# Editing a nanobody against a Streptomyces carrier domain-containing protein

The starting nanobody lies against a largely helical face of its target, a carrier domain-containing protein from Streptomyces. The structures and the effects of every edit are computed predictions, not measurements.

The target, possibly one domain of the full protein: MTAGPRAGELTEPYERRIAEIWTAALGVPVTTAGHDFFAGGGDSFQAALATAQVRREWGLEITVQLLIDHPVVGDFADRVAQFVEEQ

The starting binder: EVQLVESGGGLVQPGGSLRLSCAASGFTISDYYMSWVRQAPGKGLEWIGEILKSGNTFYNPSLKSLVTISRDNSKNTLYLQMNSLRAEDTATYYCTADGPDENSPPLQFAYWGQGTTVTVSS

The two are predicted to dock like this:
Amino acid sequence: MTAGPRAGELTEPYERRIAEIWTAALGVPVTTAGHDFFAGGGDSFQAALATAQVRREWGLEITVQLLIDHPVVGDFADRVAQFVEEQ
Amino acid sequence: EVQLVESGGGLVQPGGSLRLSCAASGFTISDYYMSWVRQAPGKGLEWIGEILKSGNTFYNPSLKSLVTISRDNSKNTLYLQMNSLRAEDTATYYCTADGPDENSPPLQFAYWGQGTTVTVSS
Repeated sequence: MTAGPRAGELTEPYERRIAEIWTAALGVPVTTAGHDFFAGGGDSFQAALATAQVRREWGLEITVQLLIDHPVVGDFADRVAQFVEEQ
Repeated sequence: EVQLVESGGGLVQPGGSLRLSCAASGFTISDYYMSWVRQAPGKGLEWIGEILKSGNTFYNPSLKSLVTISRDNSKNTLYLQMNSLRAEDTATYYCTADGPDENSPPLQFAYWGQGTTVTVSS
């Protein structure tokens, strides 16, 4: 049992907003913290669009590599929150 | 006023190499995230890679061994070097720019070139 909080509800402000961004990029609902961008059918171009929106929204210098490395929405949101806090 | 113009496309034999250029005007490319994207005939768009403001590059893992992105800031020009070309690399190649400015459209790259076509064929 290693994915507990990531299988559950979207509970964090970053998780909720990033899930909205991913929903828009993917065209399918992202409603749980355990949603995997690529396993859920996402492709590299959609990942690039989602990443670009996150960069603009929070003023971050991140790349698609962050999404490739953290493809579960909750994990990705945690990394975004870390970057925002470190600014 | 912003313009991205790709060039360098053409016919190339399998196994060959080609360098594409993207000349930018109306903005300074080192202030933007610059990317290459391609579209094979009848297929969707595929992200190739990007170069950050810092100059660091990141690539689609499926293409990483075949491509290199670079830029020459003094010429305001982005490059895509492609090696060991295969028939499946036949596509229209676009450069794109995305920045942190408030005018960027949601879930789109802010600027796109018209594309340059690469055909890999015997």

Numbering is sequential along each chain, without an antibody scheme. The binder's framework residues V37, L45 and W112 gather around target F45, while binder W47 rests on target S44, A48 and V64. From CDR3, L107 and F109 cover neighbouring helical surface. Binder E50 forms a salt bridge with target R55, and binder D98 pairs with target R55 and R56.

## P106Y

Binder P106, in CDR3, only grazes target Q53 and R56. Is the P106Y mutant predicted to bind more tightly than the starting design?

No, far less tightly. The tyrosine finds no steady partner, and its neighbour L107 loses target A24 and A25. A bulky ring here probably disturbs how the loop sits.

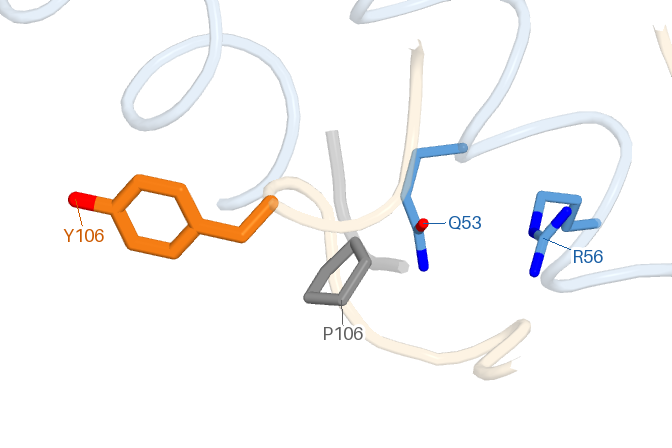
P106Y near target Q53 and R56, with the old side chain gray, the new one orange and target residues blue. The close-ups each come from a single predicted structure, whose polar contacts are dashed; the discussion ignores those that don't recur across predictions.

## F109A

In CDR3, F109 lies against target F45, A48 and L49. True or false: F109A is expected to outperform the starting design?

False, it falls far behind. Alanine makes no steady contact, and binder E50 loses its hydrogen bond to the backbone of target V64. A methyl group seems too small to cover this hydrophobic patch.

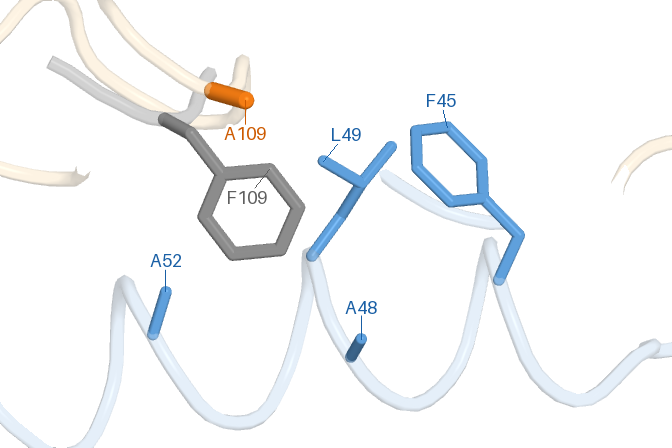
F109A beside target F45, A48, L49 and A52.

## K53T+F58H+P100W+A110D

In CDR2, K53 skims target E61 and F58 rests on target T63 and Q65. In CDR3, P100 brushes target R56 and A110 has no steady partner. Does K53T+F58H+P100W+A110D help predicted binding, hurt it, or neither?

It helps, and all four edits carry forward. T53 hydrogen-bonds to target E61, H58 keeps target T63, W100 meets target G59, and D110 forms a salt bridge with target R56. Better polar pairing may contribute, but no single edit can take the credit.

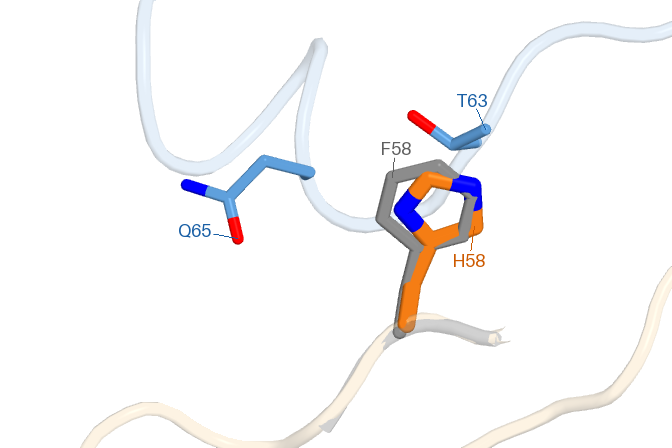
F58H beside target T63 and Q65.

## L52R+W100H+S104D+P106N

Binder L52, in CDR2, sits on target E61 and T63. In CDR3, W100 covers target G59, S104 grazes target R56, and P106 skims target Q53 and R56. How does modelled binding respond to L52R+W100H+S104D+P106N?

It is greatly impaired. R52 pairs with target E61 and hydrogen-bonds to the backbone of target I62, but approaches the target's positive R55. The other new residues make only glancing contact. Charge repulsion and lost tryptophan packing are both plausible causes.

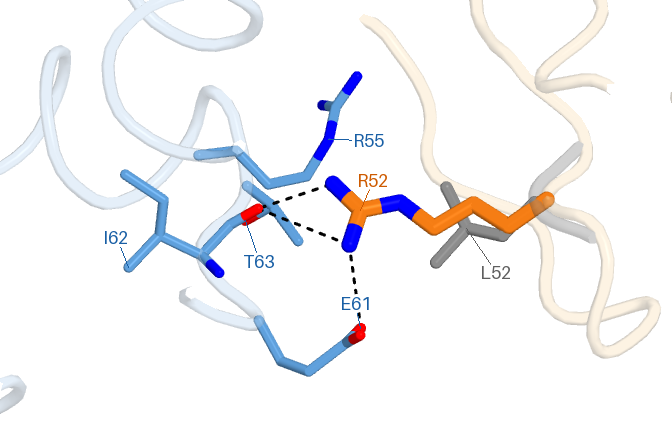
L52R near target R55, E61, I62 and T63, with the old binder laid onto the new pose.

## D98W

In CDR3, D98 now forms a salt bridge with target R56. Should we expect D98W to bind more tightly than the best design so far?

No, the prediction is much weaker binding. Tryptophan lies against target A52 and R56 and hydrogen-bonds to the A52 backbone, while binder F109 loses target A48. The new packing apparently cannot replace a charge pair.

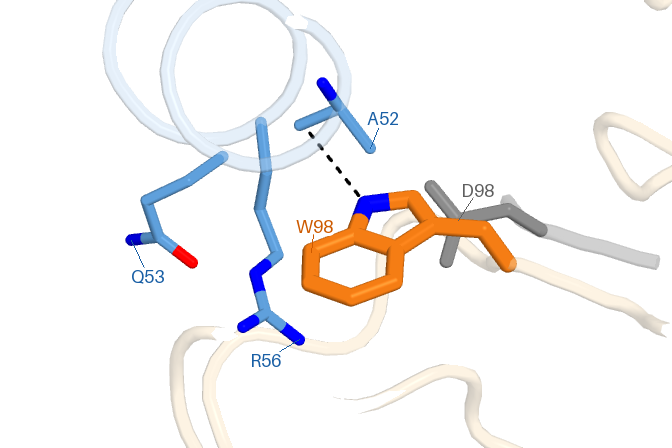
D98W beside target A52, Q53 and R56.

## Q108Y

The backbone of Q108, in CDR3, hydrogen-bonds to target R56. True or false: Q108Y beats the best design so far in predicted binding?

False, it does far worse. Tyrosine only brushes target L49, binder Y33 and T53 lose their contacts with target E61, and binder P105 loses its backbone bond to target R56. The large ring may unsettle CDR3, with effects reaching other loops.

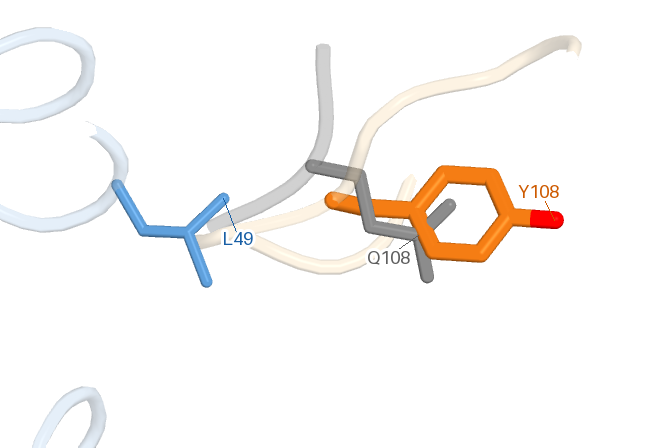
Q108Y beside target L49.

## T53N

Binder T53 hydrogen-bonds to target E61. Is T53N helpful, harmful or neutral for computed binding?

Harmful. Asparagine hardly touches target E61, and binder Y33 loses its packing there too. Both side chains are polar, but threonine's hydroxyl seems better placed for this carboxylate.

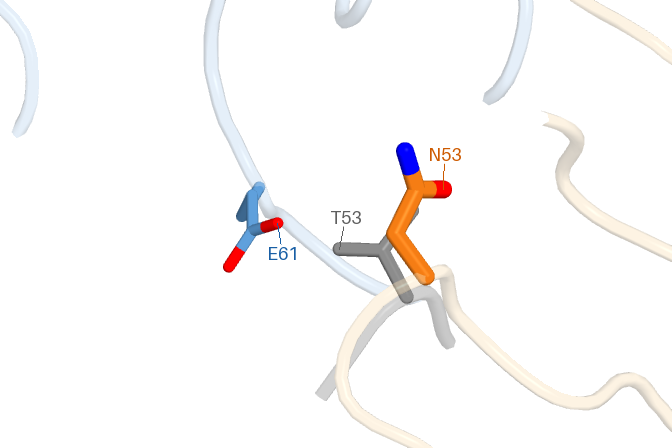
T53N beside target E61.

## L52D+T53K+G99K+W100P

Binder L52 rests on target E61 and T63, and binder T53 bonds to that same glutamate. In CDR3, G99 grazes target R56 and W100 covers target G59. What does L52D+T53K+G99K+W100P do to predicted binding?

It impairs it. K53 gains a salt bridge with target E61 and P100 meets target R56, but D52 only skims target T63 and K99 has no steady partner. Losing the leucine and tryptophan packing may outweigh the gains.

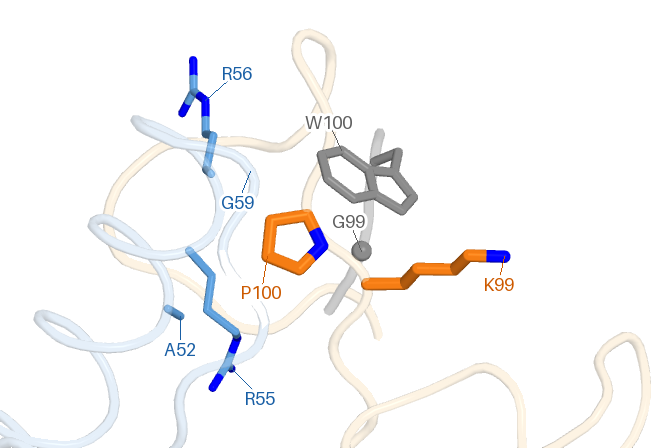
W100P and G99K near target A52, R55, R56 and G59.

## S54N+H58F+G99K+P106I

In CDR2, S54 brushes target E61 and H58 rests on target T63. Binder G99 and P106 lightly touch target R56, the proline also skimming target Q53. Is S54N+H58F+G99K+P106I modelled to bind more tightly than the best design so far?

No, far less tightly. The pose shifts: F58 lands on target R55 and E61, I106 meets target A24, and N54 and K99 lack steady partners. Binder W47 loses its backbone bond to target S44. Which edit drives the move is unclear.

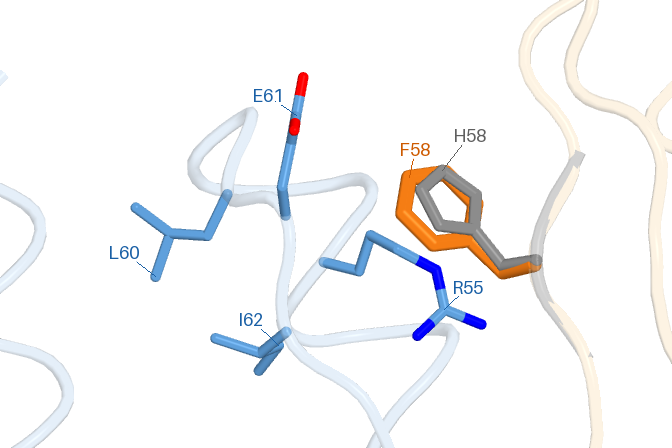
H58F near target R55, L60, E61 and I62, with the old binder laid onto the new pose.

## Q108V

Binder Q108 holds target R56 through a backbone hydrogen bond. True or false: Q108V is predicted to outperform the best design so far?

False, it underperforms badly. Valine grazes target L49 and R56, while binder E50 and T53 lose hydrogen bonds to target V64 and E61, respectively. Taken with tyrosine, this suggests that largely hydrophobic side chains suit the position poorly.

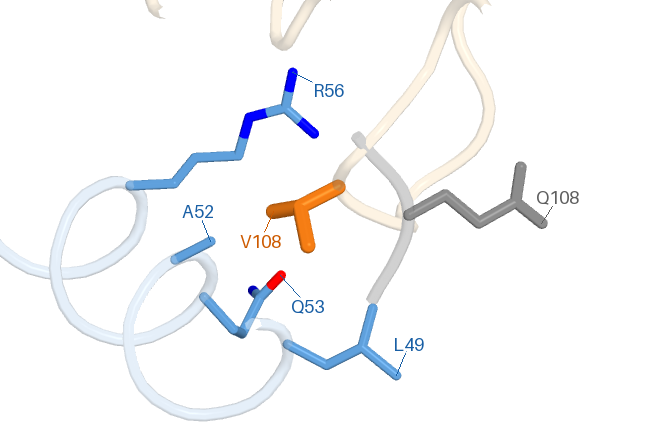
Q108V near target L49, A52, Q53 and R56.

## P106S

Binder P106 sits at the fringe of target Q53 and R56. Does P106S help, hurt or leave modelled binding alone?

It is about neutral, so proline stays. Serine makes the same faint contacts. The loop apparently does not need proline's rigidity, which points to bulk as tyrosine's problem here.

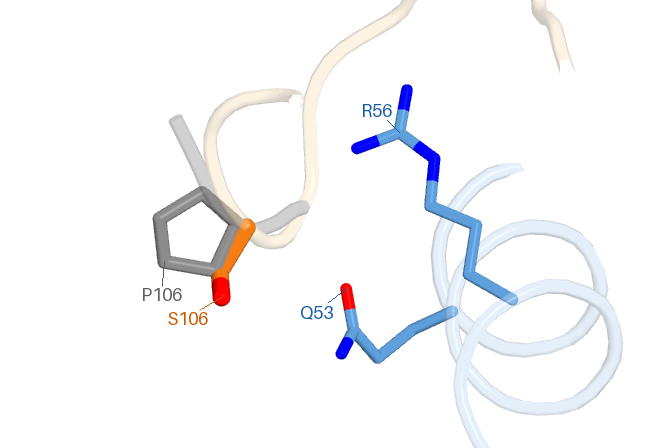
P106S beside target Q53 and R56.

## E50R

In CDR2, E50 pairs with target R55, lies against target V64 and hydrogen-bonds to that valine's backbone. What is the predicted effect of E50R?

Binding is severely impaired. No reliable pose emerges, so new contacts cannot be assigned. Reversing the charge probably repels target R55, and it removes a carboxylate suited to accepting backbone hydrogen bonds.

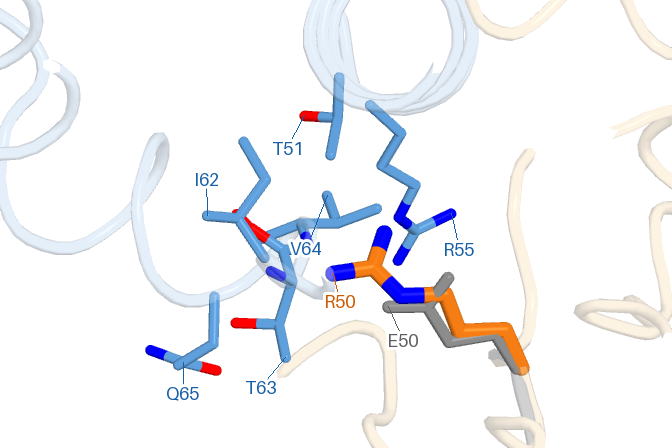
E50R near target R55, T63, V64 and Q65, with the mutant laid onto the earlier design's pose.

## T53P+H58F+P106I+L107G

Binder T53 bonds to target E61, binder H58 rests on target T63, and binder P106 skims target Q53 and R56. In CDR3, L107 nestles among target A24, A25, L49 and Q53, its backbone bonding to the last. Is tighter binding expected from T53P+H58F+P106I+L107G?

No, much weaker. G107 hardly reaches target L49 and Q53, P53 has no steady contact, F58 keeps target T63, and I106 brushes target Q53. Removing leucine's packing and threonine's hydroxyl could both be costly.

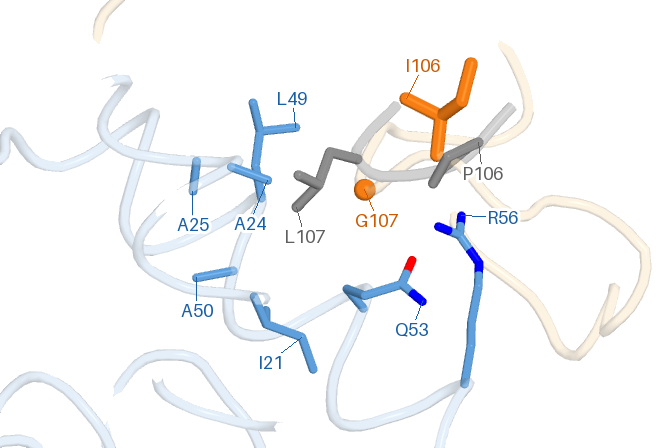
L107G and P106I near target A24, A25, L49, Q53 and R56.

## D98K

Binder D98 offers its negative charge to target R56. True or false: D98K surpasses the best design so far in computed binding?

False, it falls far short, with no dependable pose. Lysine likely repels the target's arginines. Together with D98W, this argues for an acid here.

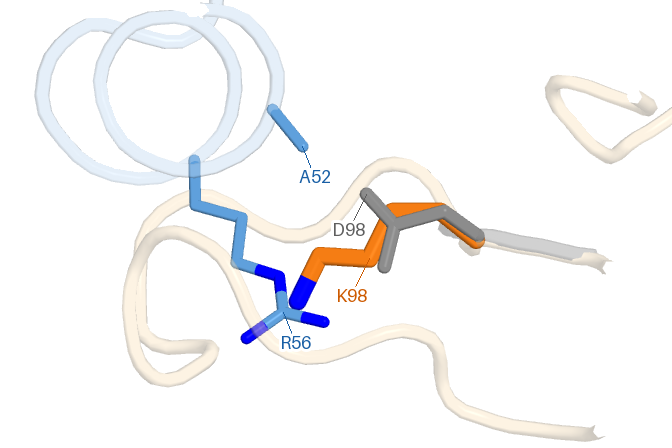
D98K near target A52 and R56, with the mutant laid onto the earlier design's pose.

## E50D+S104N+Q108Y+F109Y

Binder E50 engages target R55 and V64. In CDR3, S104 grazes target R56, Q108 bonds to it, and F109 covers target F45, A48, L49 and A52. Is E50D+S104N+Q108Y+F109Y predicted to help, hurt or make no difference?

It hurts greatly. D50 rests on target T63 without glutamate's salt bridge or hydrogen bond, and N104 still grazes target R56. Y108 meets target L49, and Y109 keeps most of the old packing. The shorter acid may lack reach, although Q108Y was already very damaging alone.

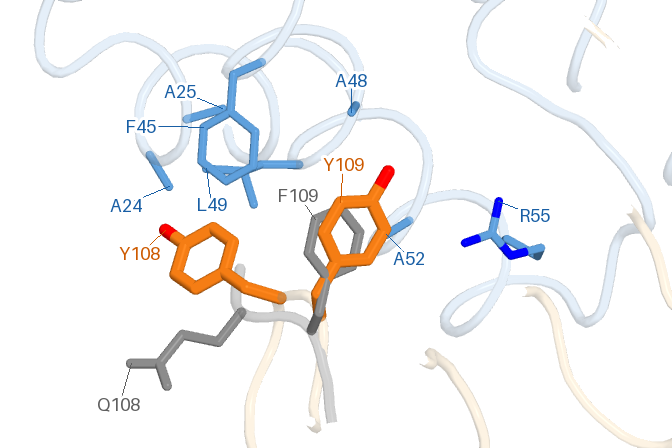
F109Y and Q108Y near target F45, A48, L49 and A52.

## Y33I

In CDR1, Y33 lies against target R55 and E61. How does predicted binding fare with Y33I?

It improves, making this the best design so far. Isoleucine keeps the same partners, while binder E50 gains packing on target T63, binder T53 on target E61, and binder D98 pairs with target R55. The smaller side chain may let its neighbours settle closer.

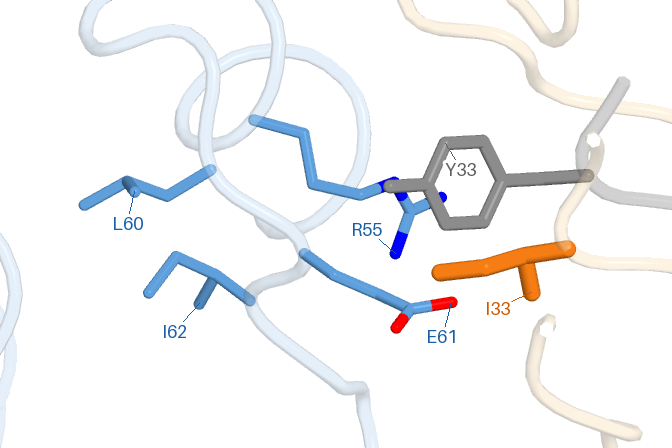
Y33I beside target R55, L60, E61 and I62.

## H58N

Binder H58 now touches target T63 and Q65. Is H58N predicted to bind more tightly than the best design so far?

No, about as tightly, and histidine stays. Asparagine keeps target Q65 but loses target T63, suggesting that this particular contact matters little.

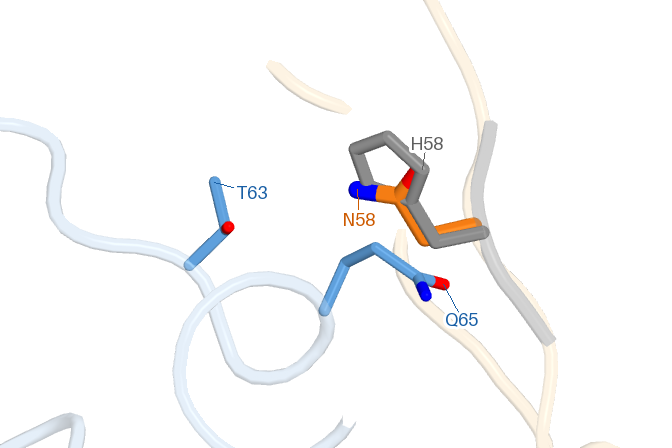
H58N beside target T63 and Q65.

## Q108N

Binder Q108 still makes its backbone hydrogen bond to target R56. True or false: Q108N is expected to outperform the best design so far?

True, and the edit is kept. Yet asparagine gives up that bond and only brushes target L49 and A52, while binder L107 loses target L49. The contacts do not explain the gain; perhaps a short polar side chain favors the loop's shape.

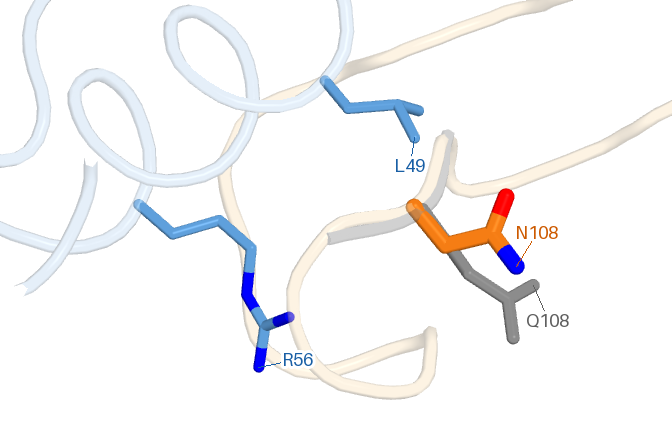
Q108N beside target L49 and R56.

## Y33I+K53T+F58H+P100W+Q108N+A110D

The best design overall carries these six edits. It has a confidently modelled interface and is predicted to bind far better than the start.

Its sequence: EVQLVESGGGLVQPGGSLRLSCAASGFTISDYIMSWVRQAPGKGLEWIGEILTSGNTHYNPSLKSLVTISRDNSKNTLYLQMNSLRAEDTATYYCTADGWDENSPPLNFDYWGQGTTVTVSS

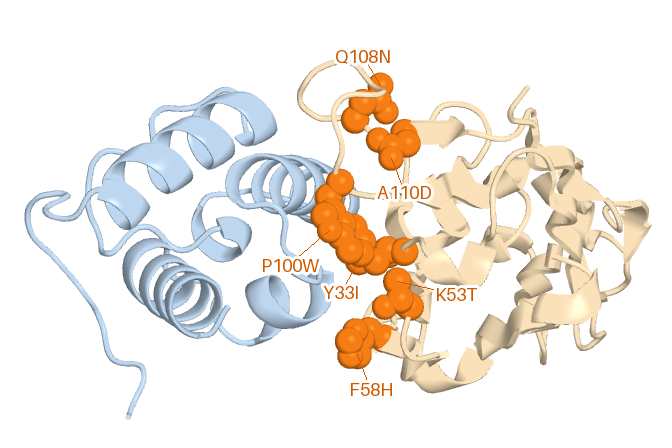
The final complex, with the target pale blue, the binder pale orange and side chains that differ from the start as orange spheres.

## What this target wants from a binder

The predictions favor hydrophobic cover for the target's helices. Binder F109 supplies a ring over target A48, L49 and A52, and binder L107 lies on target A24 and A25. Framework V37, L45, W47 and W112 cover the area around target F45, though they were never varied.

They also favor acids at binder positions 50 and 98, near the target's R55 and R56. In the final model, binder D98 pairs with target R55, while binder E50 hydrogen-bonds to the backbone of target V64 and Q65. Around target E61, the preferred binder residues are isoleucine at 33 and threonine at 53. Binder W100 spreads over the same loop, but its benefit, like that of D110, was never isolated.

At binder position 108, short, polar asparagine does best, while 58 tolerates asparagine and 106 tolerates serine. The predictions argue against positive charge at 50 or 98, tryptophan at 98, tyrosine at 106, tyrosine or valine at 108, and trimming F109 to alanine.